Designing a minibinder for a KilA-N domain-containing protein

The target is a KilA-N domain-containing protein, or possibly one domain of it. The site is mostly helical, with adjoining loops, and mixes tyrosines and alanines with charged and polar side chains.

Target sequence: MVKINANGKEISLLANNTDYVSLTDIAKYRNPDAPADIIKNWMRSRNTIEFLGAWEKINNENFKLVEFDQFRSEAGLNGFVLSPQKWIKSTNAIGITSQSGRYGGTFAHSDIAFEFASWLSPEFKLYIIQDYQRLKQEEAHKEQIEWKVNRYLTKANYTLQTDAIKENIVPTLQPSQISYAYASEADVINVALFGMTAKNYKKAYPTKEGNQRDNASIEQLLVLNNLQGLNAEMIKQGLSQSNRLTELNRIAKEQLEVLYRNNQKALENLKRLNDK

Starting binder sequence: MTEEQKEELLELVQDALDEFLDVQADDDNEGGPFEANDDAAGLAEEFLEENDIEDADEWLAVLYPDGDTVIFALVNEEGAEVIARIKIKDFLQ

All structures and outcomes here are computed by a predictive model, and none is measured in an experiment. Each variant is compared with the parent sequence, meaning the best design so far. The binder has 93 residues, so any higher residue number belongs to the target.

At the start, binder E35 on the second helix grazes target R151, while V75 on the second strand rests against target S179 and Y180. Does E35S+V75A make this a better binder? Yes, a far better one in the prediction, and it becomes the parent sequence. S35 hydrogen-bonds to target N211 and D214, and A75 keeps valine's partners. Serine probably suits this loop because it donates a hydrogen bond without bringing negative charge near D214, though alanine may share the credit.

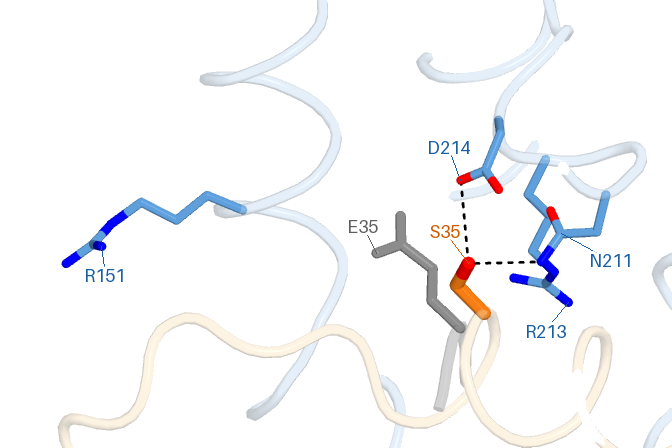
E35S near target R151, N211, R213 and D214, with the old side chain gray, the new one orange and target residues blue. Here and below, any dashes link polar atoms that lie close in one sampled model; the text goes by what most predictions agree on, which may be fewer bonds.

Binder E45 on the second helix forms salt bridges with target K199 and K203, and L60 on the first strand lies against target Y180 and A183. What happens to binding if we go with E45R+L60V? Predicted binding gets weaker. R45 stays beside the lysines without the salt bridges, and the shorter V60 loses Y180. Either the added positive charge or the reduced packing could be responsible.

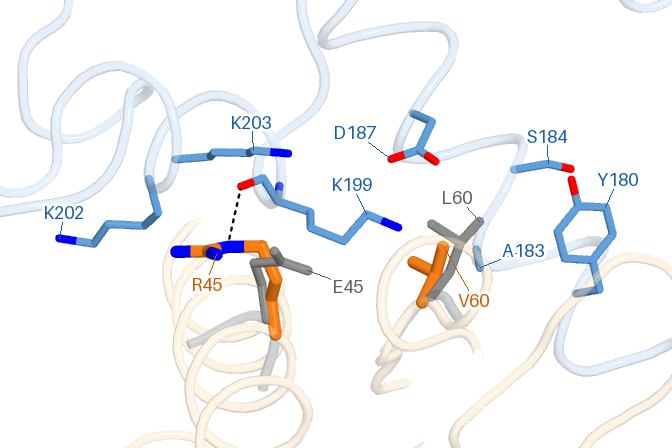
E45R+L60V with target Y180, A183, K199 and K203.

Binder G32, in a loop, only brushes target T154. Does the G32N variant retain less affinity than the parent sequence? No, it is predicted to hold more, and the mutation is carried forward. Asparagine makes similarly faint contact with T154, so the contacts do not explain the gain.

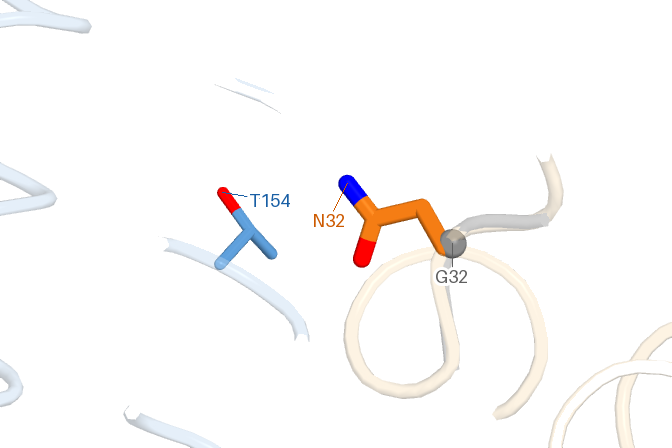
G32N beside target T154.

Binder S35 hydrogen-bonds to target N211 and D214, while E45 lies against target K199 and K203. If we introduce S35E+E45D, what happens to binding? Modelled binding decreases. The restored glutamate loses serine's hydrogen bonds and sits near the negative D214, a likely penalty. D45 makes a salt bridge with K199 but no longer reaches K203, which may also matter.

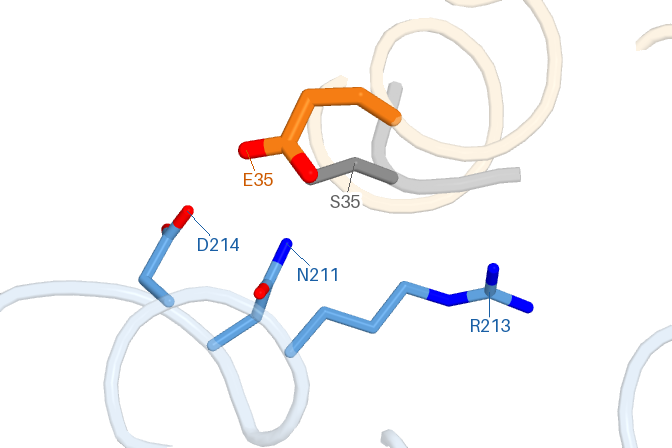
S35E with target N211, R213 and D214.

Binder E46 on the second helix skims target K202 and P206, and V62 on the first strand sits against target Y182 and A183. Does E46Y+V62L make a better binder? No, the prediction is for a far worse one. Y46 finds no steady contact, L62 keeps valine's partners, and binder P65 loses target T162. The larger leucine may displace the strand, but its effect cannot be separated from the tyrosine's.

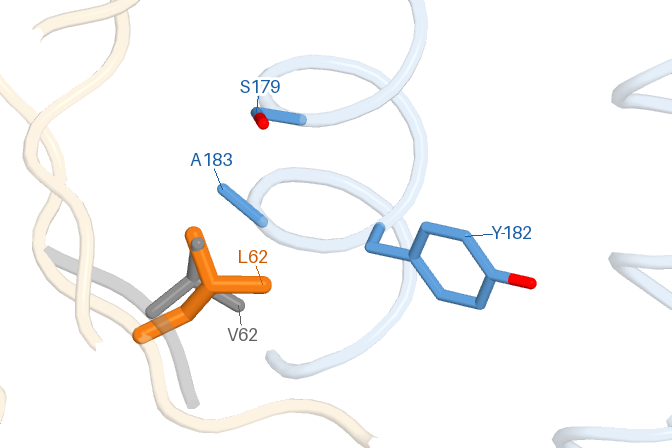
V62L with target S179, Y182 and A183.

On the binder's second helix, D38 forms a salt bridge with target R213, hydrogen-bonds to N190 and contacts A198 and N211, while G42 hardly reaches target K202. What happens to binding with D38K+G42W? It is predicted to get much weaker. W42 gains contact with target K202, G210 and N211, but K38 loses the salt bridge and hydrogen bond. Reversing the charge beside R213 plausibly outweighs the new packing, although tryptophan's bulk could also hurt.

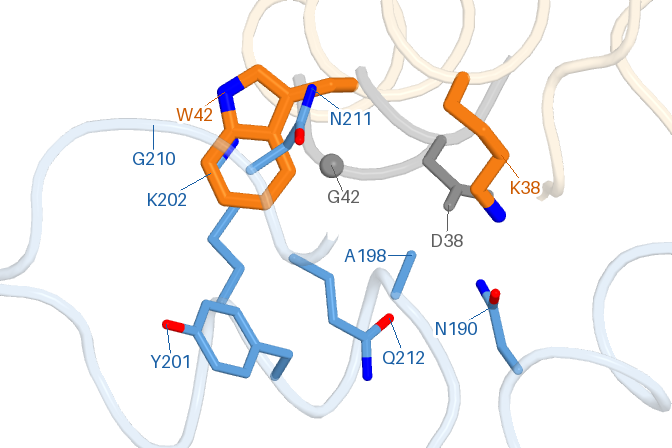
D38K+G42W with target N190, A198, K202, G210 and N211.

Binder F20 on the first helix meets target Y158, E45 meets K199 and K203, and L60 meets Y180 and A183. Does the F20M+E45K+L60P variant retain less affinity than the parent sequence? Yes, it is expected to retain less. M20 keeps Y158, but K45 puts positive charge near K203 and P60 loses A183. Charge repulsion may contribute, as may proline, which lacks the backbone NH used in strand pairing.

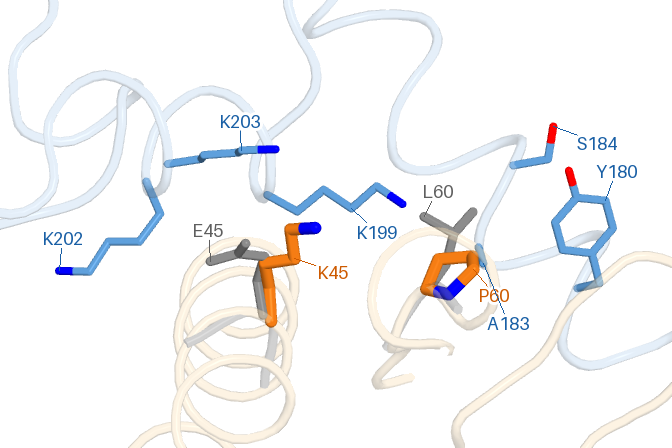
E45K+L60P with target Y180, A183, K199 and K203.

Binder loop residue E58 has only a glancing contact with target K199, as does N76 on the second strand with target Y180. Suppose we introduce E58K+N76D: what happens to binding? Computed binding stays about the same, and the parent sequence is kept. Binder E45 regains its salt bridge with target K203, but both new residues remain at the fringe of the interface, perhaps why their charges matter little.

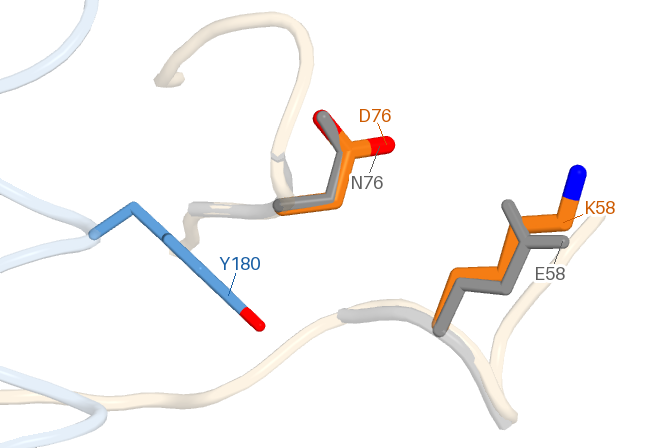
E58K+N76D with target Y180.

Binder S35 hydrogen-bonds to target D214 and N211, the latter partly through the backbone. Does S35Q make this a better binder? No, a worse one, as modelled. Glutamine still bonds to D214 but not to N211, and binder D38 also loses its packing against N211. Since neutral glutamine falls short, as the glutamate variants do, side-chain length appears to matter here.

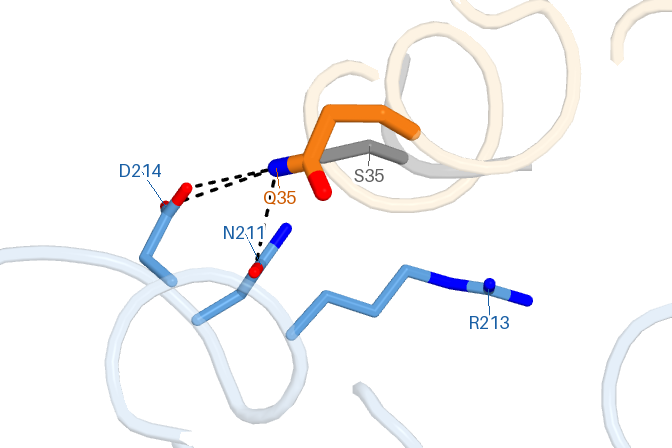
S35Q with target N211, R213 and D214.

Binder D38 pairs with target R213 and N190, despite lying near the like-charged target D187. What happens to binding if we go with D38Q? It weakens in the prediction. Glutamine keeps contact with target N211 but loses the salt bridge and hydrogen bond. This single mutation suggests that aspartate's interactions are worth more than relief from repulsion by D187.

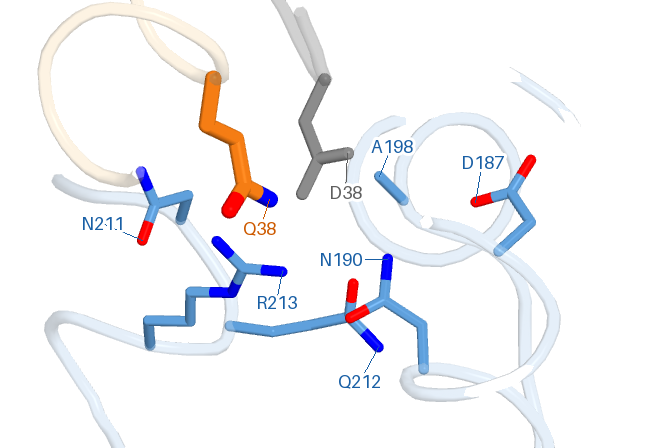
D38Q with target D187, N190, N211 and R213.

On the binder's second helix, F34 nestles among target T154, N157, Y158, R213 and Q228, and N37 grazes A186; loop residue A56 makes a backbone hydrogen bond to target K199. Does the F34Y+N37D+A56L variant retain less affinity than the parent sequence? Yes, far less is predicted. Y34 gains target L224 and a hydrogen bond to N190 but leaves T154, N157 and Q228. D37 stays marginal, and L56 loses K199. The shifted ring and the lost backbone bond are both plausible causes.

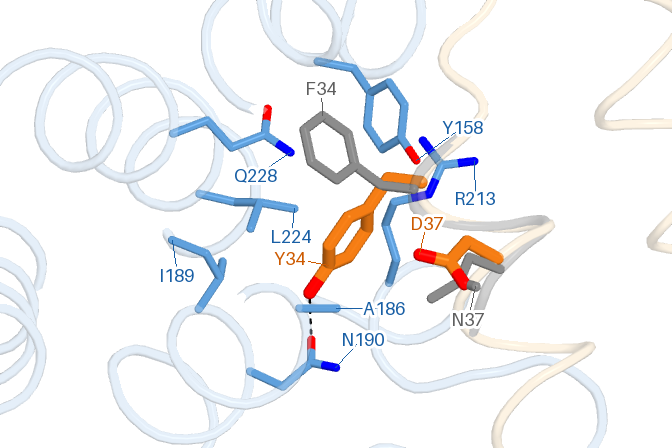
F34Y+N37D with target Y158, A186, N190, R213, L224 and Q228.

Binder G79 on the third strand lightly touches target S176. If we introduce G79Q, what happens to binding? Predicted binding decreases. Glutamine adds no firm contact, and farther away binder N29 and F34 lose contacts with target K155 and T154, respectively. The local contacts offer no explanation, though the fold may need glycine's backbone freedom.

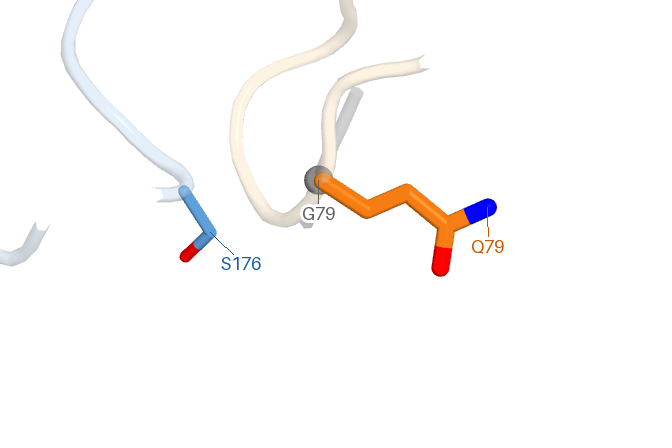
G79Q beside target S176.

Binder loop residue E30 leans on target W147, while D38 engages target N190, A198, N211 and R213. Does E30W+D38S make a better binder? No, it is modelled as far worse. W30 lies against target R151 instead, and S38 keeps only a trace of contact with N211. Losing aspartate's interactions fits the other results at position 38, though tryptophan may add to the cost.

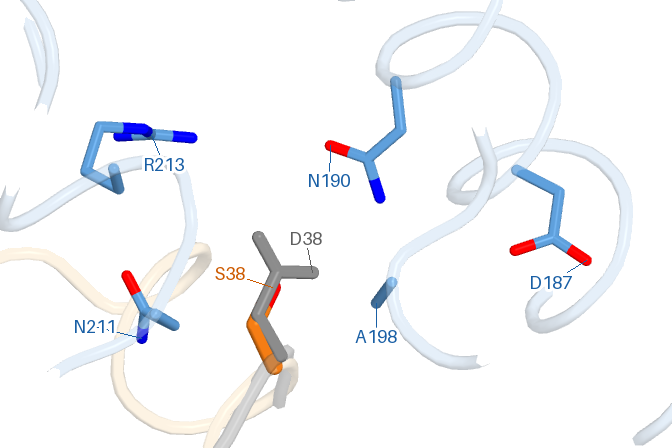
D38S with target D187, N190, A198, N211 and R213.

Binder F20 contacts target Y158, loop residue N29 makes a backbone hydrogen bond to target K155, and E45 lies along K199 and K203. What happens to binding with F20L+N29A+E45A? It is predicted to improve, and all three mutations enter the parent sequence. L20 keeps Y158, A45 keeps K199, and A29 loses its bond and merely brushes target R151. These reduced contacts do not explain the gain; alanine at 45 might stabilize its helix, but no mutation is tested alone.

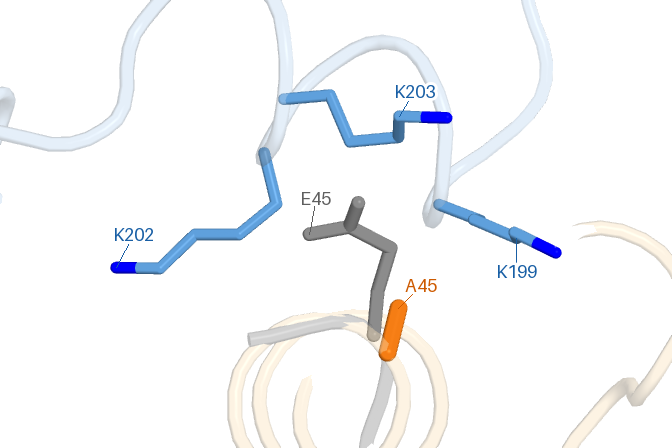
E45A with target K199, K202 and K203.

Binder F34 is surrounded by target T154, N157, Y158, R213 and Q228, while L63 on the first strand scarcely meets Y158. Does the F34R+L63V variant retain less affinity than the parent sequence? Yes, its computed affinity is lower. R34 hydrogen-bonds to the backbone of target A186, but loses T154 and N157 and brings positive charge close to R213. V63 remains peripheral, so arginine seems the likelier cause.

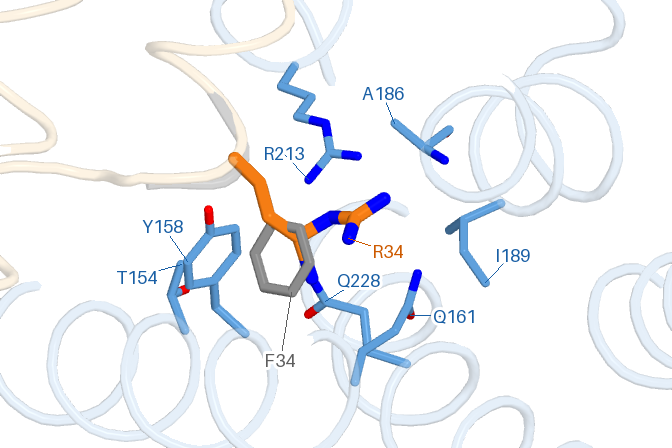
F34R with target T154, Y158, A186, R213 and Q228.

Binder loop residue D27 now only grazes target K155, and A75 sits against target S179 and Y180. Suppose we introduce D27H+A75K: what happens to binding? Predicted binding falls sharply. The binder can no longer be placed reliably on the target, so new contacts cannot be read. Lysine may be too long for a spot that accepts alanine or valine, but histidine cannot be ruled out.

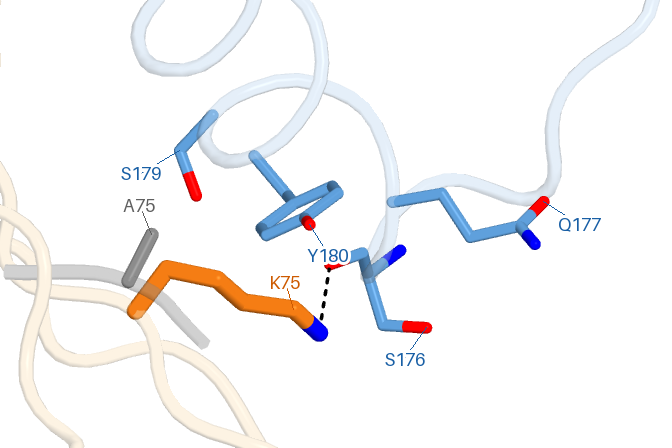
A75K with target S176, Q177, S179 and Y180.

The best design overall carries F20L+N29A+G32N+E35S+E45A+V75A. It is predicted to bind far better than the start, and its interface is modelled with confidence.

Final binder sequence: MTEEQKEELLELVQDALDELLDVQADDDAEGNPFSANDDAAGLAAEFLEENDIEDADEWLAVLYPDGDTVIFALANEEGAEVIARIKIKDFLQ

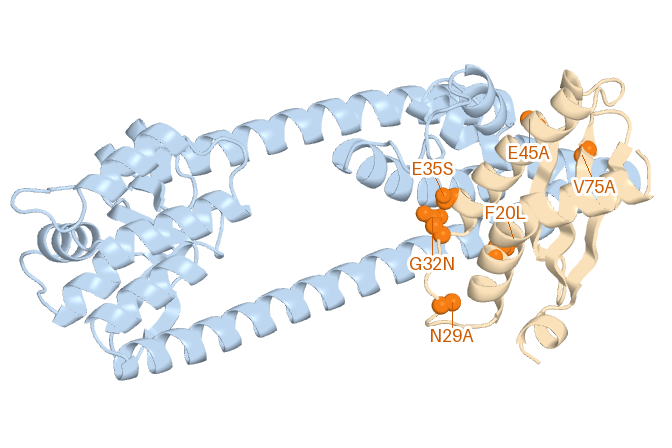
The whole final complex, with the target pale blue, the binder pale orange and side chains that differ from the start as orange spheres.

The predictions favor an interface centered on the binder's second helix: phenylalanine at 34 against target Y158 and R213, a short hydrogen-bonding serine at 35 for target N211 and D214, and aspartate at 38 for target R213 and N190. On the strands, they favor hydrophobic side chains of modest size, with L60, V62 and A75 covering target S179, Y180, Y182 and A183. Binder L20 also meets target Y158, and A56, D57 and W59 hold target K199 through backbone hydrogen bonds. Asparagine at 32 and glycine at 79 are preferred for reasons the contacts leave unclear.

The predictions argue against lengthening the side chain at binder position 35 or removing the aspartate at 38. Less certainly, because these mutations come in combinations, they disfavor positive charge at 34 or 45, tyrosine at 34, valine or proline at 60, and larger side chains at 56, 62 or 75.